# Designing a minibinder for the RQC P-site tRNA stabilizing factor

The target is the RQC P-site tRNA stabilizing factor from Bacillota.

Target sequence: MRVDKFLKNSRIIKRRSVAKEACDSQRVMVNGKAAKAGTELAVGDRIDIEFGNSSISVIVDALLDSAKKDDAASMYHAIN

Starting binder, 76 residues: HMSAAARKKKREEENLAYVRQARKDAKKHPEELSELMIFLLIRIEKTDNPKLRKYYKRVYKEAARMYKKYMKRMAQ

Here is the predicted structure of the unmutated complex.
């Protein structure tokens, strides 16, 4: 699953255009490496997202193709 | 008939409308401030309009303060 689709389906960054721009600006890391919007994810991957002086870090728990609200929370857990 | 300059101005207006709406929603949906903060940081880097950049920087500081308070309340 592409990281931009994952961010949308997990509702971390709901707008794919914003997720793509975040990747293009090197604000999204996958396993410590800057990710492109099309970077493929695996369960267990670490995603770091920068917001200037703060960040969110998550572990991929599931790669669900559904955009259902109840499924979004099961796709990851935070490791702040 | 729409020039390149007119298309750029329209995109700037659309970006500004998004930011204004996200600010209105921030009290009700503080969890969504993360997306707004990313959007603003990108606009600050890319805009060549100094008045828009100054506005986006102010909104970013506001959003960051609100988001930090929200995250502190959610912490155990």
């Amino acid at each position: 699953m592409r990281v931009d689709k994952f961010l949308k389906n997990s509702r971390i960054i709901k707008r794919r255009s914003v997720a793509k721009e975040a990747c293009d600006s090197q604000r999204v890391m996958v396993n410590g490496k800057a990710a492109k919007a099309g970077t493929e994810l695996a369960v267990g991957d670490r995603i770091d997202i920068e917001f200037g002086n703060s960040s969110i870090s998550v572990i991929v728990d599931a790669l669900l193709d559904s955009a259902k609200k109840d499924d979004a929370a099961s796709m990851y857990h935070a490791i702040n | 008939h729409m020039s390149a300059a007119a298309r750029k101005k329209k995109r700037e207006e659309e970006n500004l409308a998004y930011v204004r709406q996200a600010r209105k929603d921030a009290k009700k949906h503080p969890e969504e401030l993360s997306e707004l903060m990313i959007f603003l940081l990108i606009r600050i880097e890319k805009t060549d309009n100094p008045k828009l950049r100054k506005y986006y920087k102010r909104v970013y500081k506001e959003a960051a303060r609100m988001y930090k308070k929200y995250m502190k309340r959610m912490a155990q």

The target's site includes a loop (Ile13, Lys14, Arg15), a helix (Val18, Glu21, Ala22, Ser25), the loop residue Arg27, and two strands with their connecting turn (Ile49 to Ile56, including Phe51). The binder meets it mainly through helix 2, flanked by helices 1 and 3. Every change is made to the binder, starting from the running best. All structures and outcomes here are computed, not measured.

## Glu35 to Lys

Problem: If I change Glu35 to Lys, does predicted binding go down?

Solution: Yes, it drops sharply, leaving no reliable pose. Glu35, in helix 2, rests against target Ile13 and Arg15 and hydrogen-bonds to the backbone of target Lys14 and Arg15. Lysine cannot accept such bonds, and this basic loop probably repels it.

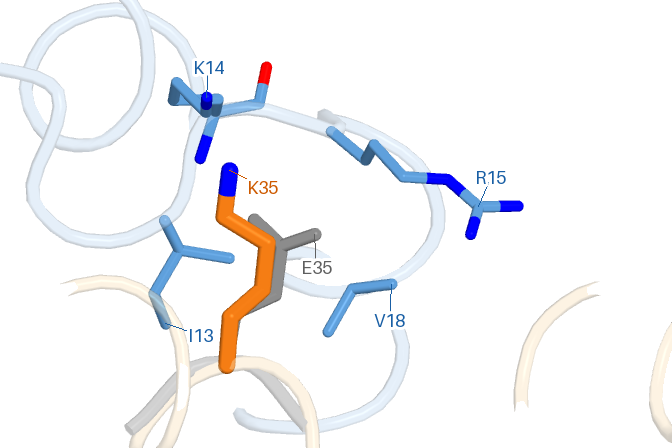
Glu35 to Lys, overlaid on the earlier pose, with the old side chain gray, the new one orange, and target Ile13, Lys14, Arg15 and Val18 blue. Dashes in these pictures mark polar contacts in a single prediction; the description keeps to bonds found in a majority of the models.

## Leu41 to Tyr, Ile42 to Gly, Tyr60 to Asn

Problem: Is this variant a poorer predicted binder than the running best?

Solution: Yes, a poorer one. Tyr41 keeps leucine's contacts with target Arg27 and Phe51 and adds Glu50 and Gly52, while Asn60 retains a hydrogen bond to the target's Phe51 backbone. However, Gly42 gives up packing against target Glu21, the pose shifts, and binder Arg43 loses its salt bridge to that glutamate. Glycine may also loosen helix 2.

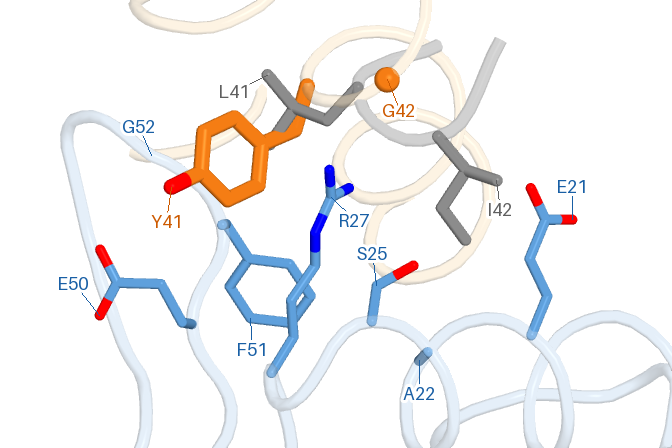
Leu41 to Tyr and Ile42 to Gly, with target Glu21, Arg27 and Phe51.

## Ser34 to Ala

Problem: Where does the Ser34 to Ala variant stand relative to the running best in predicted binding?

Solution: Far ahead, and it becomes the running best. Both side chains touch target Phe51, but a methyl group probably suits that ring better than a hydroxyl, and alanine favors a helix. The gain comes although binder Tyr60 loses its hydrogen bond to the target backbone.

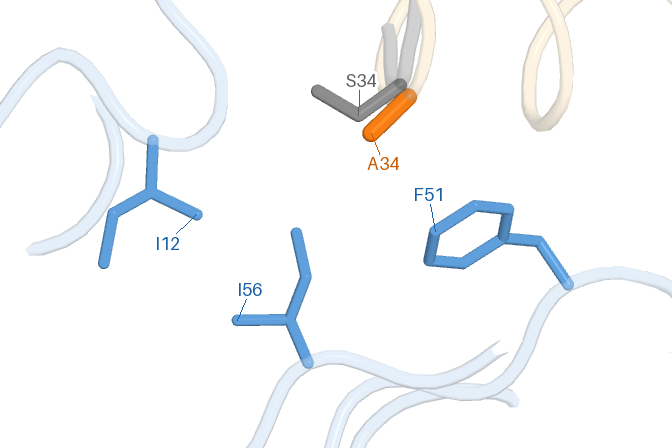
Ser34 to Ala, with target Ile12, Phe51 and Ile56.

## Glu35 to Thr, Met37 to Phe, Phe39 to Ser

Problem: Briefly, what do these changes do to predicted binding?

Solution: They impair it severely, and no convincing complex forms. Threonine is probably too short to reproduce glutamate's bonds to the target loop. Disturbing Met37 against target Phe51, or Phe39 at the edge of target Val18, may contribute.

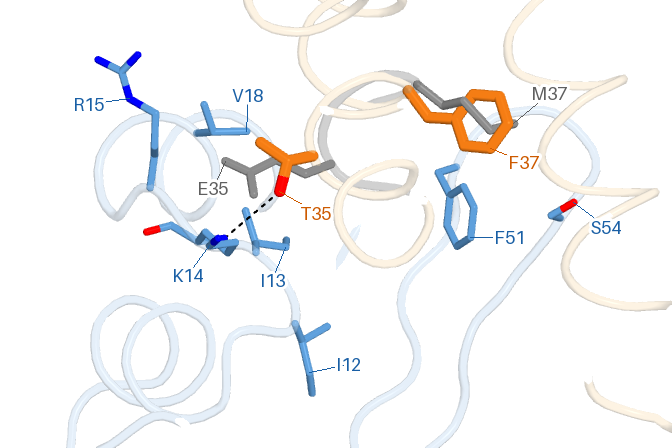
Glu35 to Thr and Met37 to Phe, with target Lys14, Arg15 and Phe51.

## Lys10 to Leu, Ile42 to Tyr, Glu62 to Gln

Problem: Are these changes good or bad for predicted binding?

Solution: Good, and all three carry forward. Tyr42 lies against target Glu21 as isoleucine did. Binder Ile38 and Phe39 gain packing against target Val18, which may outweigh a lost salt bridge between binder Lys46 and target Glu21. Positions 10 (helix 1) and 62 (helix 3) make no steady target contact, but credit cannot be assigned to any one change.

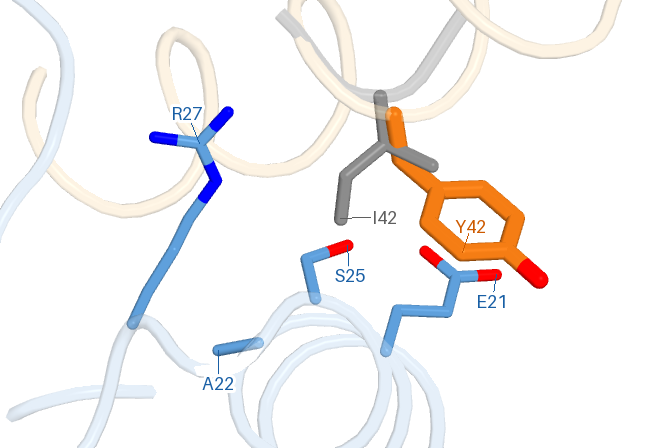
Ile42 to Tyr, with target Glu21, Ala22, Ser25 and Arg27.

## Glu32 to Phe, Leu41 to Ala, Arg43 to Tyr

Problem: If I introduce these changes, does predicted binding go down?

Solution: Yes, steeply, with no dependable placement on the target. Neutral rings cannot replace the salt bridges from Glu32 to target Lys14 and from Arg43 to target Glu21. Alanine also offers less surface than leucine to target Arg27 and Phe51. Any of these losses could matter.

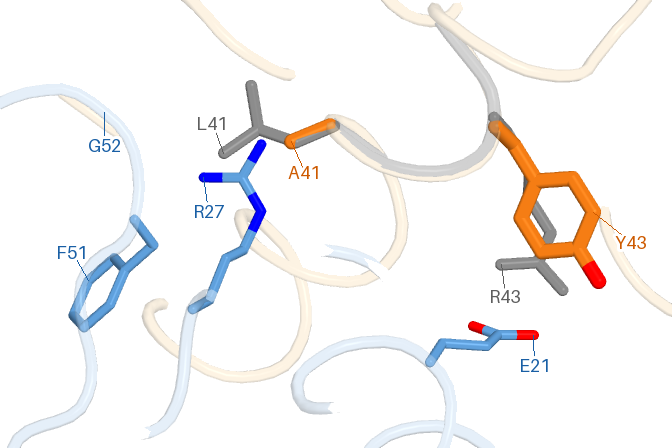
Leu41 to Ala and Arg43 to Tyr, overlaid on the earlier pose, with target Glu21, Arg27 and Phe51.

## Lys69 to Glu

Problem: Is the Lys69 to Glu variant a poorer predicted binder than the running best?

Solution: Yes, it is poorer. The change reverses a charge on helix 3, but neither side chain steadily touches the target, so the contacts do not explain the result.

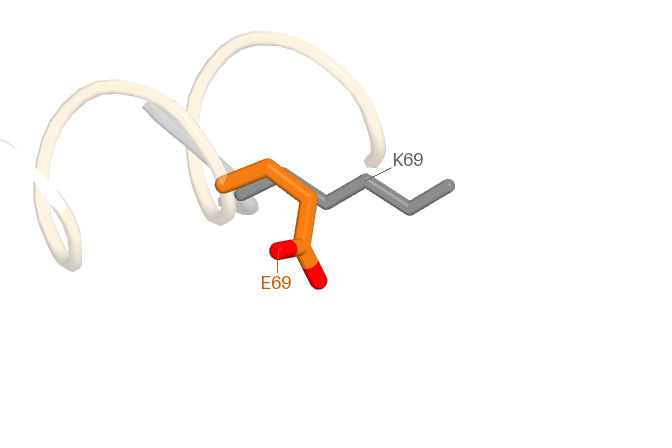
Lys69 to Glu, with no target residue close enough to draw.

## Ala4 to Pro, Leu10 to Lys, Lys69 to Glu

Problem: Where does this variant stand in predicted binding?

Solution: Behind the running best. None of these positions has a lasting target contact before or after. Proline could disturb the start of helix 1, but Glu69 is already unfavorable alone, so the roles of the other changes are unclear.

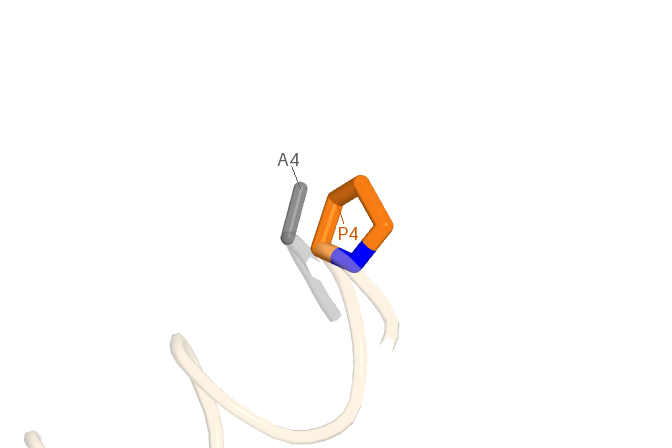
Ala4 to Pro, with no target residue close enough to draw.

## Ala34 to Glu, Glu35 to Tyr, Arg43 to Asn

Problem: Briefly, how do these changes affect predicted binding?

Solution: They impair it greatly, and the binder finds no clear pose. Glu34 would put a charge against target Phe51, Tyr35 lacks the carboxylate that bonds to the target loop, and Asn43 cannot form a salt bridge with target Glu21. Each is a plausible cause.

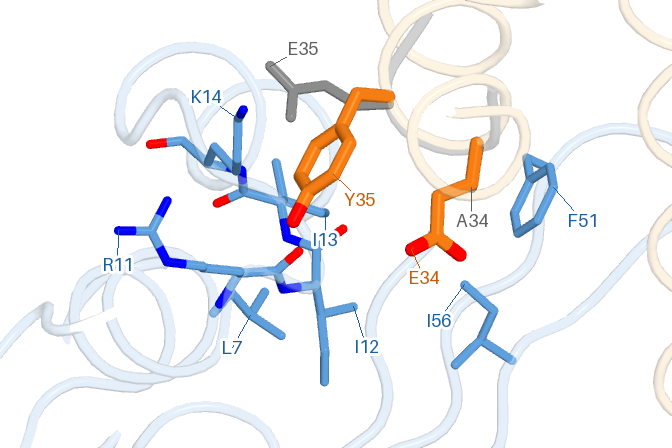
Glu35 to Tyr and Ala34 to Glu, overlaid on the earlier pose, with target Ile13, Lys14 and Phe51.

## Glu45 to Lys

Problem: Good or bad for predicted binding: Glu45 to Lys?

Solution: Very bad. In the running best, Glu45 on helix 2 only grazes target Ser25, and lysine finds no steady partner. Yet the pose shifts: binder Phe39 leaves target Val18, binder Arg43 loses target Glu21, and helix 3 picks up target Ile56. Repulsion from target Arg27, which pairs with Glu45 in the starting design, may be responsible.

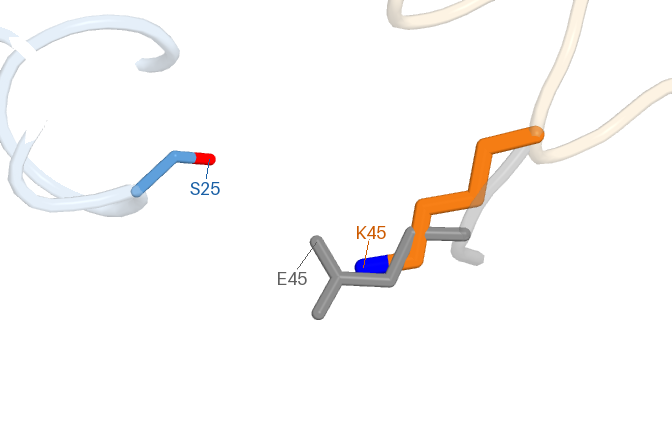
Glu45 to Lys, with target Ser25.

## Glu35 to Val, Arg43 to Gly, Tyr67 to Leu

Problem: If I make these changes, does predicted binding go down?

Solution: Yes, it falls a long way, and no trustworthy pose emerges. Valine's side chain cannot hydrogen-bond to the target loop, and glycine removes the charge paired with target Glu21. Both may also weaken helix 2. On helix 3, leucine replaces a ring that lay against target Phe51 and Ser54.

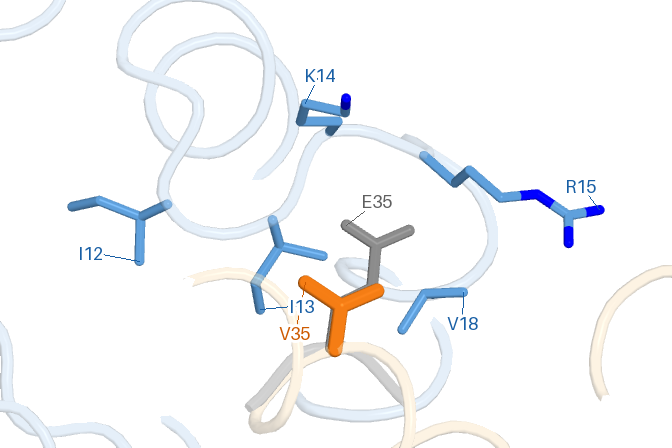
Glu35 to Val, overlaid on the earlier pose, with target Ile13, Lys14, Arg15 and Val18.

## Ala34 to Gly, Ile38 to Arg, Arg43 to Glu

Problem: Is this variant a poorer predicted binder than the running best?

Solution: Yes, far poorer, with no well-defined complex. Ile38 sits among target Ile13, Val18, Ala22 and Phe51, a nonpolar patch unlikely to welcome arginine. Gly34 removes a methyl group from beside target Phe51, and Glu43 would face a like charge in target Glu21.

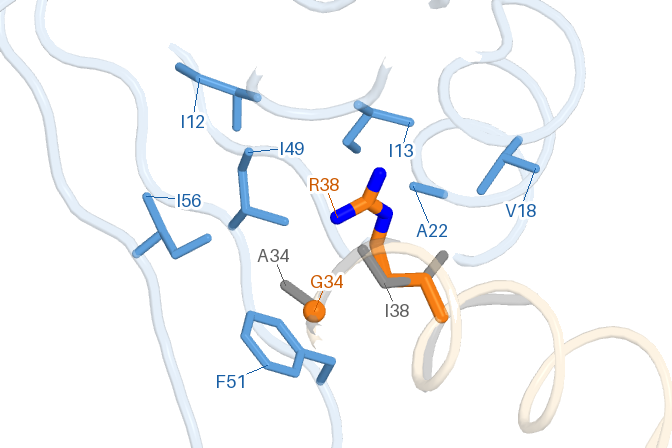
Ile38 to Arg and Ala34 to Gly, overlaid on the earlier pose, with target Ile13, Val18, Ala22 and Phe51.

## Glu35 to Leu, Phe39 to Thr, Tyr67 to Phe

Problem: Where does this variant stand in predicted binding?

Solution: Far behind the running best, without a credible pose. Leucine is near glutamate in size and favors helices, suggesting that the missing bonds to the target loop matter. However, Thr39 also offers less surface to target Val18, and Phe67 drops the hydroxyl from a ring beside target Phe51 and Ser54.

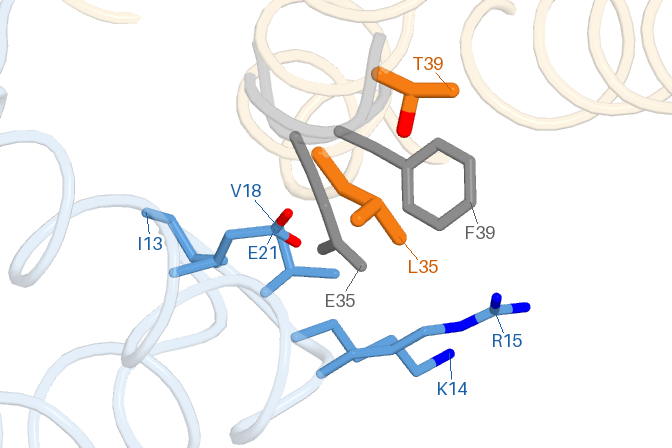
Glu35 to Leu and Phe39 to Thr, with target Lys14, Arg15 and Val18.

## Phe39 to Val, Leu41 to Asp, Tyr42 to Phe

Problem: In brief, what happens to predicted binding?

Solution: It suffers greatly, despite new contacts. Val39 still meets target Val18, and Phe42 reaches beyond target Glu21 to Ala22, Ser25 and Arg27. Asp41 forms a salt bridge with target Arg27 and a hydrogen bond to the target's Gly52 backbone, but abandons leucine's packing against target Phe51. Those polar bonds may not repay the lost packing and the cost of stripping water from aspartate.

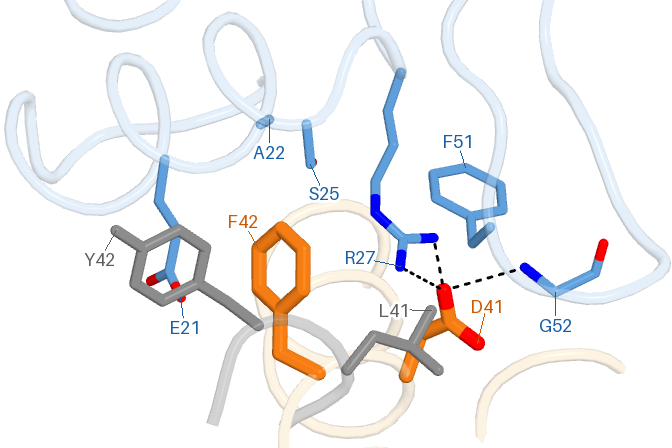
Tyr42 to Phe and Leu41 to Asp, with target Glu21, Arg27, Phe51 and Gly52.

## Glu32 to Asp, Lys69 to Glu, Met71 to Lys

Problem: Is this combination good or bad for predicted binding?

Solution: Good, and all three changes join the running best. The shorter Asp32 keeps the salt bridge to target Lys14, positions 69 and 71 on helix 3 still lack steady target contacts, and binder Ile38 loses target Ile13. These contacts do not explain the gain. Since Glu69 is unfavorable alone, one or both of its companions probably compensate.

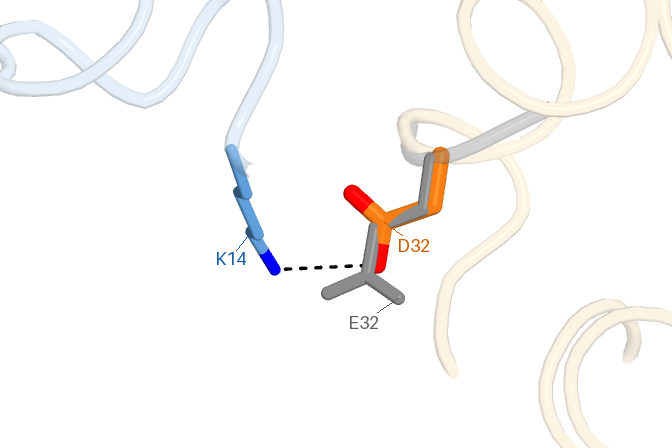
Glu32 to Asp, with target Lys14.

## Phe39 to Met

Problem: If I change Phe39 to Met, does predicted binding go down?

Solution: No, it holds about steady, and the running best keeps Phe39. Methionine also covers target Val18, suggesting that a ring is unnecessary. New polar links to target Lys14, Arg15 and Ser17 appear elsewhere, while binder Glu35 stops packing against target Lys14.

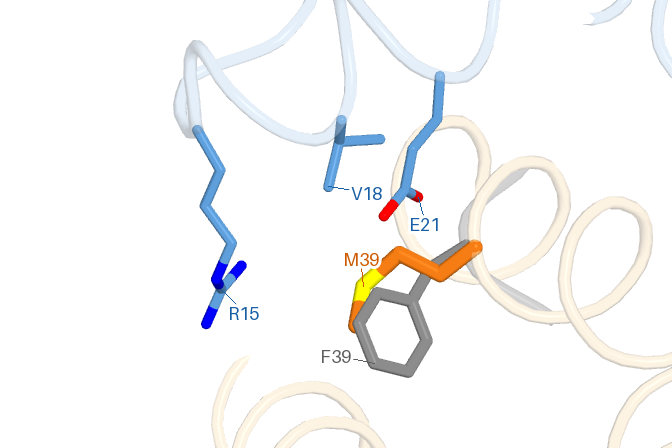
Phe39 to Met, with target Arg15, Val18 and Glu21.

## Ala34 to Leu

Problem: Is the Ala34 to Leu variant a poorer predicted binder than the running best?

Solution: No, it is roughly equivalent, and Ala34 stays. Leucine keeps target Phe51 and reaches target Ile13 and Ile56, while binder Glu35 loses packing against target Lys14. A nonpolar, helix-favoring residue seems to suit this position, with no clear reward for extra bulk.

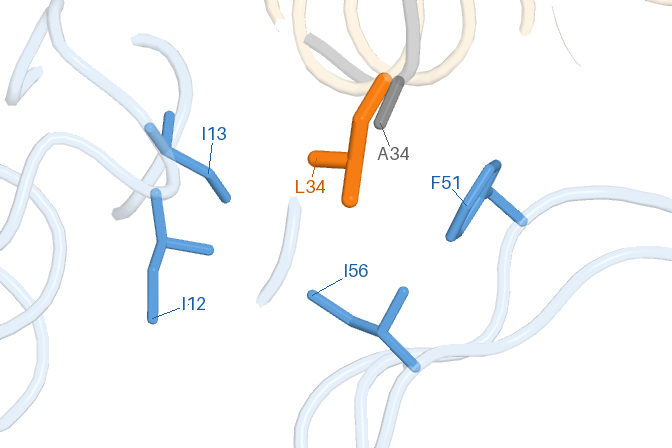
Ala34 to Leu, with target Ile13, Phe51 and Ile56.

## Ala34 to Trp, Glu35 to Phe, Met37 to Val

Problem: Where does this variant stand in predicted binding?

Solution: Far behind the running best, with its placement unresolved. Phe35 cannot make glutamate's bonds to the backbone of target Lys14 and Arg15. Tryptophan may also crowd target Phe51 where alanine fitted, while valine has less reach toward that ring than methionine.

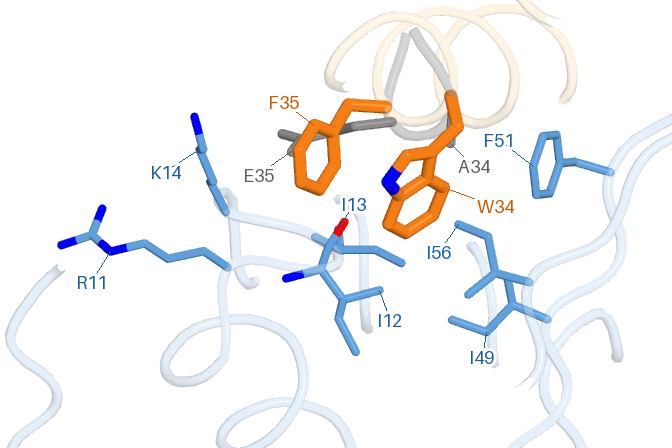
Glu35 to Phe and Ala34 to Trp, overlaid on the earlier pose, with target Ile13, Lys14, Phe51 and Ile56.

## Asp32 to Met, Tyr42 to Ile, Tyr60 to Phe

Problem: Briefly, what do these changes do to predicted binding?

Solution: They impair it. Met32 loses the salt bridge to target Lys14, a plausible cause. Ile42 still meets target Glu21, and Phe60, like tyrosine, only brushes the target near Gly52. Binder Ile38 trades target Val18 for Ile13, and salt bridges gained with target Arg27 and Glu21 apparently do not compensate.

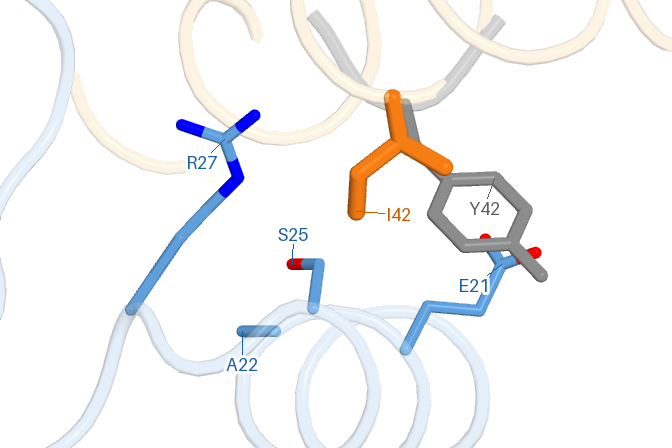
Tyr42 to Ile, with target Glu21, Ala22, Ser25 and Arg27.

## What this target wants from a binder

The best design overall carries Lys10 to Leu, Glu32 to Asp, Ser34 to Ala, Ile42 to Tyr, Glu62 to Gln, Lys69 to Glu and Met71 to Lys. Its interface is confidently modelled, and it is predicted to bind far better than the start.

Final sequence: HMSAAARKKLREEENLAYVRQARKDAKKHPEDLAELMIFLLYRIEKTDNPKLRKYYKRVYKQAARMYKEYKKRMAQ

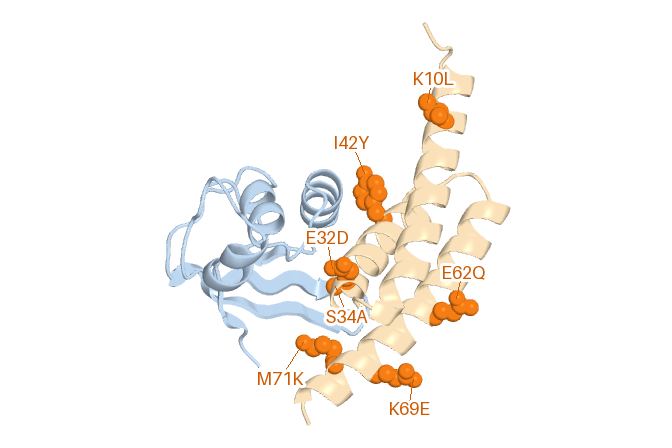
The final complex, with the target pale blue, the binder pale orange, and side chains that differ from the start as orange spheres.

The predictions favor a helix with a nonpolar center and matched charges at its edges. Binder Glu35 appears to anchor it to the backbone of target Lys14 and Arg15. Every variant replacing it lacks a reliable pose, although only lysine is tested alone.

In the center, they favor binder Ala34, Met37, Ile38 and Leu41 around target Phe51, joined by Tyr67 from helix 3. Leucine serves about equally at position 34, and either phenylalanine or methionine at 39 covers target Val18. At the edges, they favor an acid at binder position 32 for target Lys14, and binder Tyr42 and Arg43 against target Glu21, though this evidence comes from combined changes.

The predictions argue against lysine at binder positions 35 and 45 and, less directly, against glycine in helix 2 or charges at 34, 38 and 41. They favor keeping the nonpolar center intact, even when a replacement offers a new salt bridge.